The starting design is a 63-residue minibinder, a small sheet with a helix, set against a nucleoside phosphorylase domain-containing protein from jawed vertebrates.

Target: MYNCDAYCIPALSIRQSKISAVVLRTTKRYQTFYDGSSASPVGVCHISMADPFCQKTREVLLDVVKKLGIRHHAKGTMVTIEGPRFSSRAESLMFRQWQGDVINMTTVPEVALAKEAGICYASIAMATDYDCWKEHEEAVSVEKVLKIMKENANKALSILLTAIPQVASMNWSECIKSLRVSQEGSVMLPKH

Starting binder: GKLRIYIVTLTPADGGPDRIIHVLVDDSDDPERRAWAERLLRRIEENARENGYRPPRRLVEVS

Backbone model:
């Protein structure tokens, strides 16, 4: 089994890395820290999700994959589903109609929570080449799956070894300040 | 202030080929910022476990 739900969305460049840009959700998990419990932060947070991922962090990831010569798309739409089950064929076709590029089970609520926390968050997906919506294509061979696994592991290591020093060498104070302003400005407190 | 870089690498529990790397960047010098980061990381770990991913994280502190 590869990173294809039982019925995968075709990522037409599925051996290419995709830099996160847009998130579509189909999950029921709470997407806020401001849930009204006594242990939670006070108020209601109306965080903007127009641009869910941190642009500066996305630009680092984009620059890293360019430096490494890794085939990629600069943008991609992530669809988050409620796991642990895989998508049905009908769901996969629906996600294709939504122009979803990659399915995952975690980016929602994480991206919303990261914004509420004022923390830079971005993602890169190294998807397999196969998509279940192309039901009349032959199944991917074991040899092809193993090759993809090795390639993705090597890409992940290379990306990490390159990205961490690059992030460390940059000035993040304006980006982090901007996230803090957005975090604080999005909270609506109770009136007296 | 010090930077903290959180790397979350998500691999399906069955060891499948796809990986998602989440990169998080935060200023860790402020205790309030650390508390927010800890809340977020707990939710990330819980979310990964609930969805059948291996518990994946690496914290790198840089200064």

The binder's second strand pairs with the target's backbone at C120, A122, I124 and M126. Its helix lays W36 and L40 on a hydrophobic patch around target F33, then reaches toward target M105 and T106. Every structure and change in binding here is predicted, not measured. Each round makes swaps in the best binder so far, the baseline.

## Round 1: L24A and N47R

Binder L24, on the pairing strand, rests on target I119 and Y121, while helix residue N47 hydrogen-bonds to target R29, T106 and E110. The variant is predicted to be a far weaker binder than the baseline. It has no reliable pose, so I can only suspect lost strand packing or a disrupted polar network.

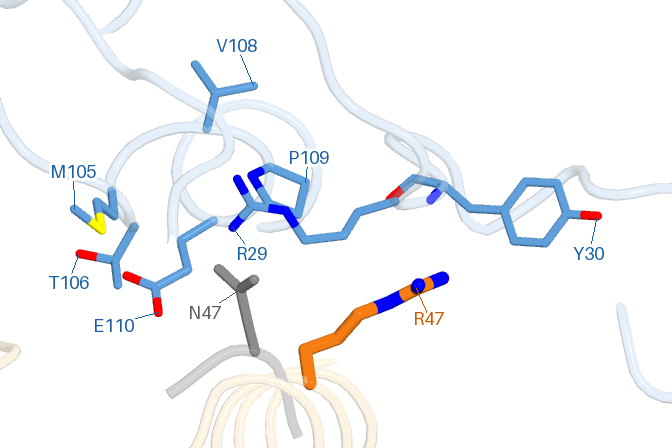
N47R near target R29, T106 and E110, with the old side chain gray, the new one orange and target residues blue. Here and below, any dashes link polar atoms that lie close in one sampled model; only those that persist from model to model count as bonds in the text.

## Round 2: L40M and R43W

Both helix residues touch target F33 and L113, and R43 also hydrogen-bonds to the backbone of target Y30. With these swaps, the modelled binder plausibly binds worse. Both replacements keep that packing and reach target E110, but the Y30 bond goes. Extra nonpolar bulk may be a poor trade for it.

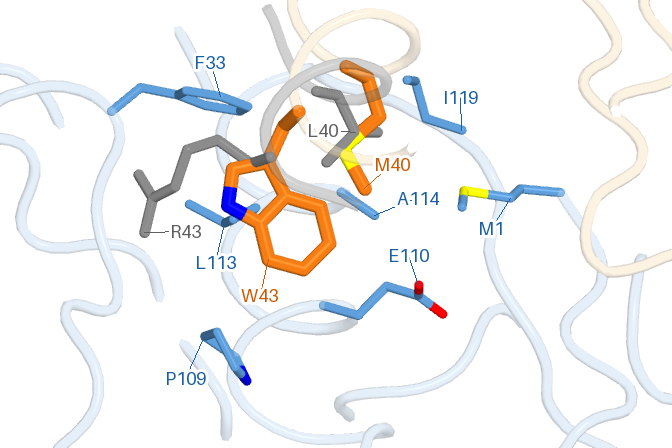
L40M and R43W beside target F33, E110 and L113.

## Round 3: L10P and H22S

Loop residue L10 touches target T106, and strand residue H22 hydrogen-bonds to target Y121 and S123. Relative to the baseline, the pair is predicted to favor complex formation, and both swaps carry forward. Serine keeps both bonds, proline has no steady contact, and binder D27 gains a salt bridge to target R180. The local contacts do not explain the gain, though proline might stiffen the loop.

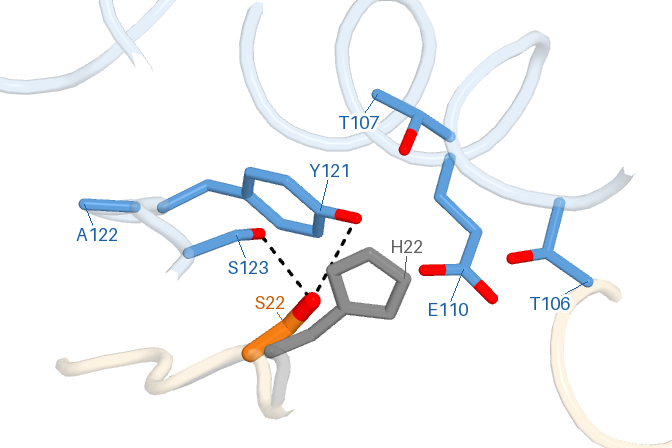
H22S beside target Y121 and S123.

## Round 4: R19P, L24A and W36L

Loop residue R19 pairs with the backbone of target M126, L24 lies on target I119 and Y121, and W36 covers target F33, Y34, P41 and A117. The computed effect is a reduction in binding. Proline retains the backbone bond, but alanine only grazes its neighbors and leucine misses Y34 and P41. Thinner hydrophobic coverage is the likely cost.

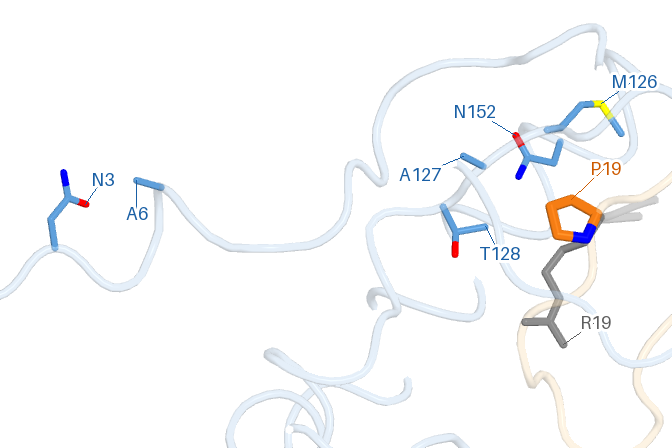
R19P near target A6 and M126.

## Round 5: I20V, W36F and N47M

Strand residue I20 sits on target M78, N104 and A125, W36 covers the patch around target F33, and N47 now just brushes target P109. Predicted binding comes out weaker than the baseline's. Valine loses target N104 and phenylalanine loses target Y34. Methionine adds packing, apparently too little to offset the smaller side chains, or at a cost of its own in polar surroundings.

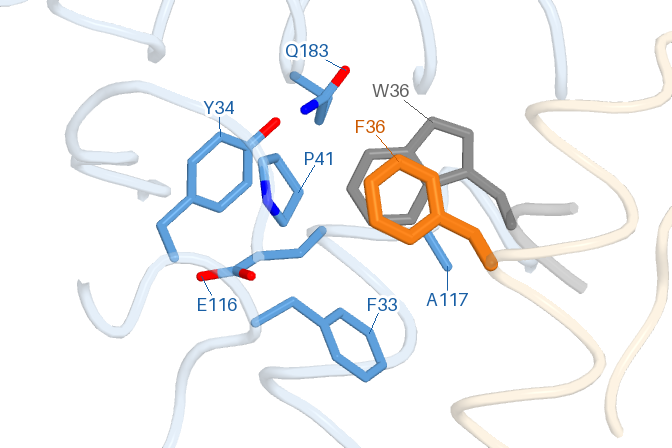
W36F among target F33, Y34, P41 and A117.

## Round 6: R19L, I20L and R33I

R19 meets target A6 and M126, and I20 meets target M78, N104 and A125. On the binder's helix, R33 hydrogen-bonds to target Q183 and the backbone of A117 and G118. This variant is predicted to be a far weaker binder. L19 keeps its backbone bond, but L20 loses N104 and I33 hardly reaches the target. I suspect the lost R33 bonds, although that swap is not isolated.

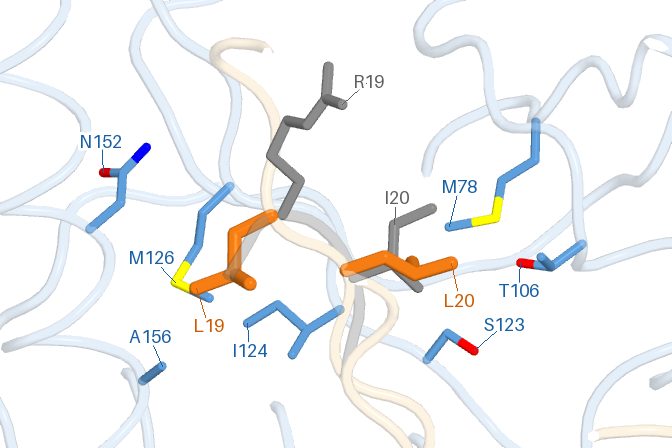
I20L and R19L near target M78, M126 and N152.

## Round 7: I20L and L24W

Both swaps lie on the pairing strand, where I20 touches target M78, N104 and A125, and L24 touches target I119 and Y121. With them in place, the binder is expected to bind worse. L20 loses M78, W24 keeps both partners, and binder D27 lets go of target I176 and R180. Shape probably matters here as well as hydrophobicity.

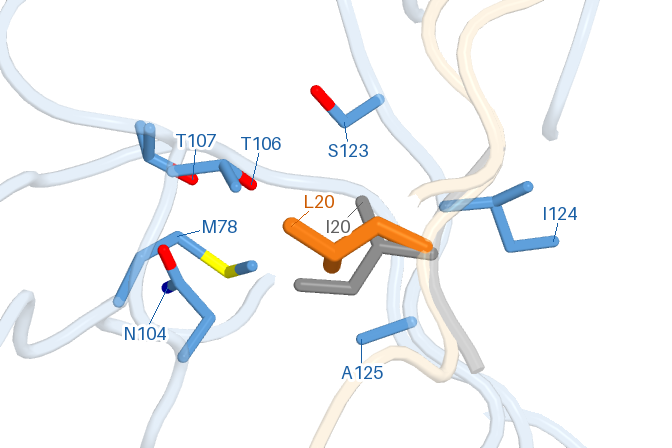
I20L beside target M78, N104 and A125.

## Round 8: V25I and D27V

Further along the strand, V25 pairs with target C120 and nestles against target V167 and W172, while D27 touches target I176 and bridges to R180. The swaps are predicted to strongly disfavor complex formation. No dependable pose emerges, so crowding at position 25 and loss of the salt bridge remain guesses.

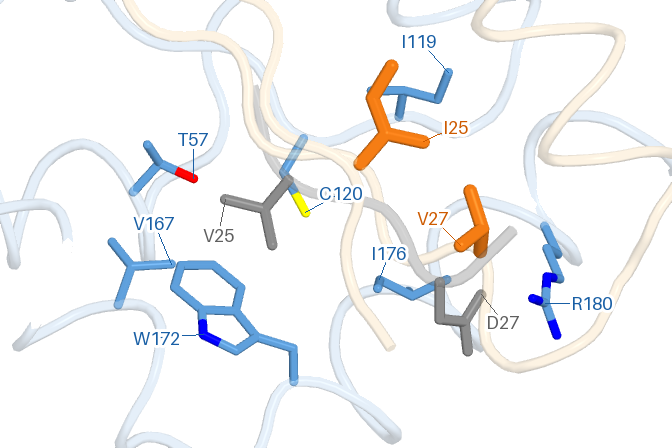
V25I and D27V laid onto the earlier design's pose, near target C120, W172 and R180.

## Round 9: L40N and Y53D

L40 sits among target F33, L113, A114 and I119, whereas loop residue Y53 has no lasting contact in this baseline. The computed effect is a large reduction in binding. Asparagine touches only target F33 and A117, and aspartate finds no steady partner. A polar amide in a hydrophobic patch is the likeliest problem, though the new charge may contribute.

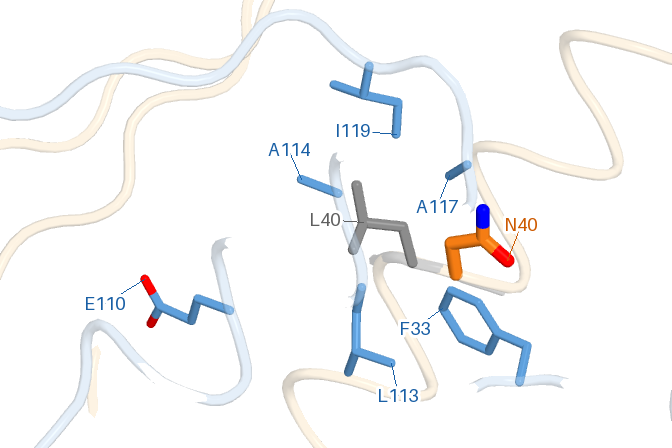
L40N among target F33, L113, A114 and I119.

## Round 10: L3I and P55G

L3, on the first strand, touches target V167 and W172, while loop residue P55 has no steady partner. Predicted binding comes out about equal, and the baseline stays. Isoleucine keeps W172 and glycine remains unengaged, suggesting some tolerance at both positions.

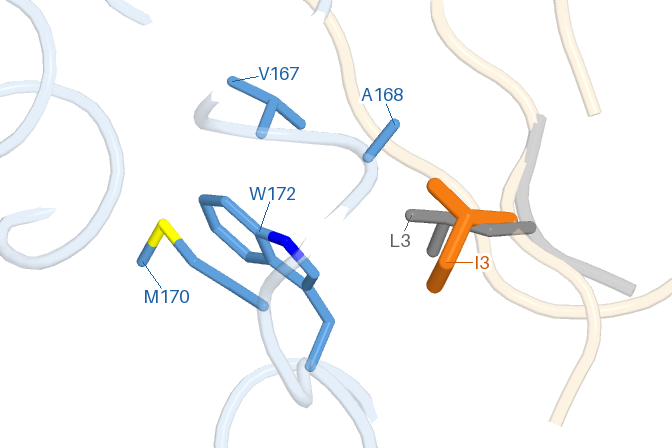
L3I beside target V167 and W172.

## Round 11: L24V and N47R

L24 rests on target I119 and Y121, and N47 grazes target P109. The variant is a weaker predicted binder than the baseline. Valine loses I119. Arginine forms a salt bridge with target E82 but also approaches the positive target R29, so repulsion and lost packing may outweigh the bridge.

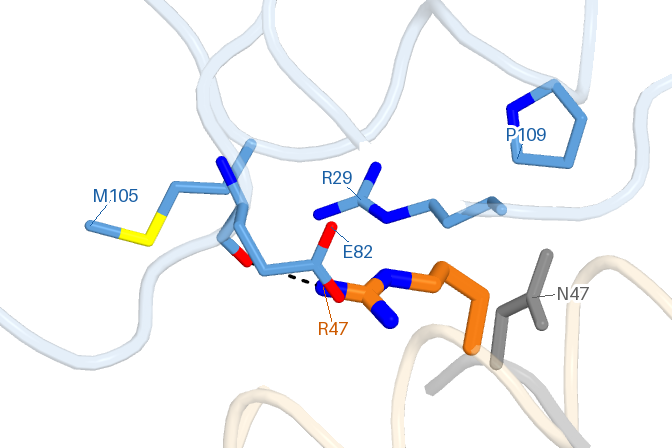
N47R near target R29 and E82.

## Round 12: D18S, S22H and Y53F

Loop residue D18 skims target M126 and N152, S22 bonds to target Y121 and S123, and Y53 lacks a steady contact. With these swaps, the modelled binder plausibly binds better, and it becomes the baseline. S18 remains marginal, but the restored histidine adds a bond to target T106 and packing on T107, and phenylalanine settles on target M105 and T106. A closer grip on that target loop may explain the gain, though no single swap can take the credit.

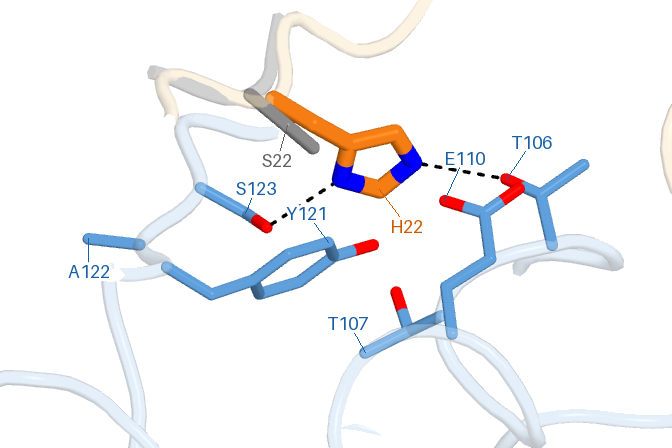
S22H among target T106, T107, Y121 and S123.

## Round 13: R19Q and F53G

R19 pairs with the backbone of target M126, and F53 covers target M105 and T106. In the prediction, these swaps seem to disfavor complex formation. Glutamine keeps the backbone bond, but glycine gives up the ring's packing and binder N51 loses its bonds to target R29 and G83. That makes position 53 the likelier cause.

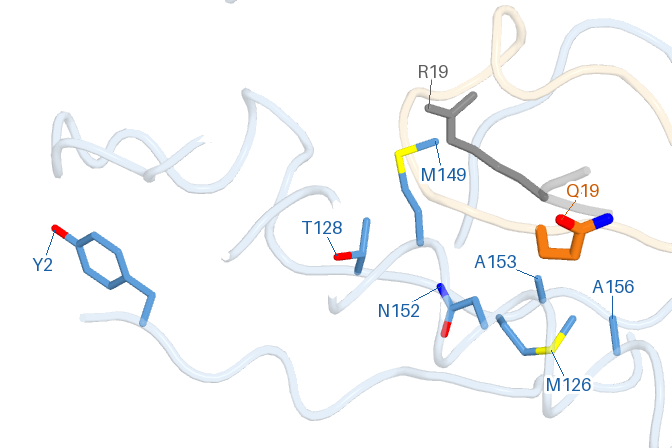
R19Q near target M126 and T128.

## Round 14: R19F, I20V and F53L

R19 bonds to target M126, I20 touches target M78, N104, S123 and A125, and F53 lies on target M105 and T106. The predicted effect on binding is a reduction. F19 gains packing that includes target N152 and A156, but valine loses S123 and leucine scarcely reaches T106. The added contacts apparently cannot make up for those losses.

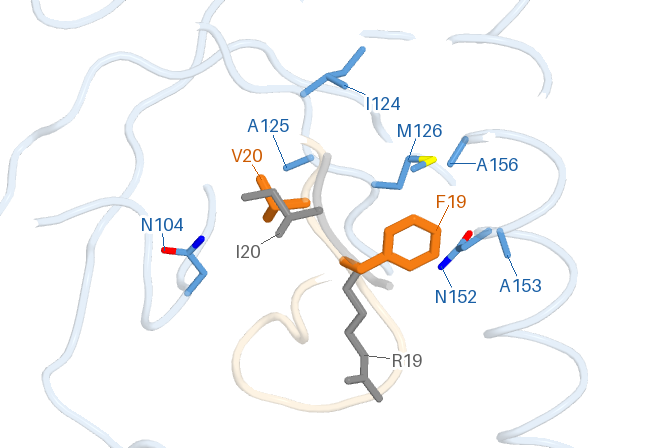
R19F and I20V near target N104, M126, N152 and A156.

## Round 15: R19K and I21T

R19 and strand residue I21 pair with the backbone of target M126 and I124, respectively, and I21 also touches target M126, A156 and L160. Computed binding comes out about equal, so neither swap is kept. Both backbone bonds survive, although threonine packs only against L160. The pairing may matter more here than full side-chain coverage.

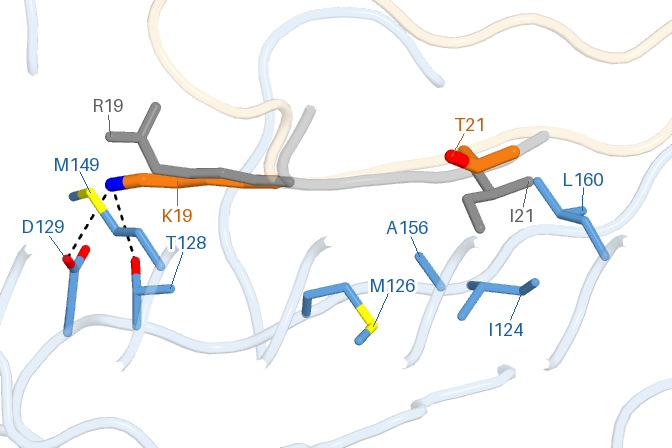
R19K and I21T beside target I124, M126 and L160.

## Round 16: D27R and P56S

D27 touches target I176, with no salt bridge in this baseline, and P56 on the third strand has no steady contact. The variant is predicted to be a stronger binder, and both swaps are kept. R27 hydrogen-bonds through its backbone to target R180, binder D26 now bridges to that arginine, and binder R33 bonds to target Q183. S56 stays unengaged. I would infer a local rearrangement around target R180, without excluding an effect of serine on the fold.

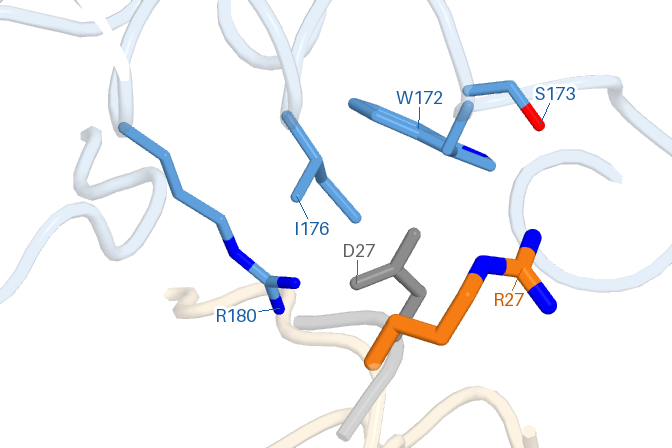
D27R near target I176 and R180.

## What this target wants

The best design is the one from round 16, carrying L10P, D18S, D27R, Y53F and P56S, with histidine back at 22. It is predicted to bind far better than the start, with a confidently modelled interface.

Final binder: GKLRIYIVTPTPADGGPSRIIHVLVDRSDDPERRAWAERLLRRIEENARENGFRPSRRLVEVS

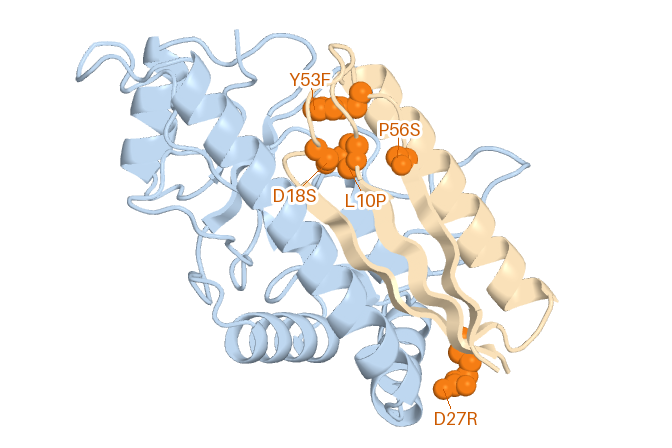
The whole final complex, target pale blue and binder pale orange, with side chains that differ from the start as orange spheres.

Because swaps always come in groups, preferences at single positions are inferences. The predictions favor a binder that pairs its backbone with the target through positions 19, 21, 23 and 25, supported by closely fitting aliphatic side chains: isoleucine at 20, leucine at 24 and valine at 25. Position 22 suits a hydrogen-bonding side chain, with histidine reaching more partners than serine in the later designs.

On the binder's helix, they favor tryptophan at 36 and leucine at 40 over the hydrophobic patch, flanked by R33, R43 and N47 making hydrogen bonds. Phenylalanine suits position 53 against target M105 and T106, and an acidic side chain near the end of the pairing strand, such as D26, complements target R180.

Binder positions 3, 19, 21 and 55 appear to tolerate some change. The predictions argue against shrinking 24, 36 or 53, reshaping 20, enlarging 24 or 25, putting a polar group at 40, or trading the helix's hydrogen bonds for hydrophobic side chains.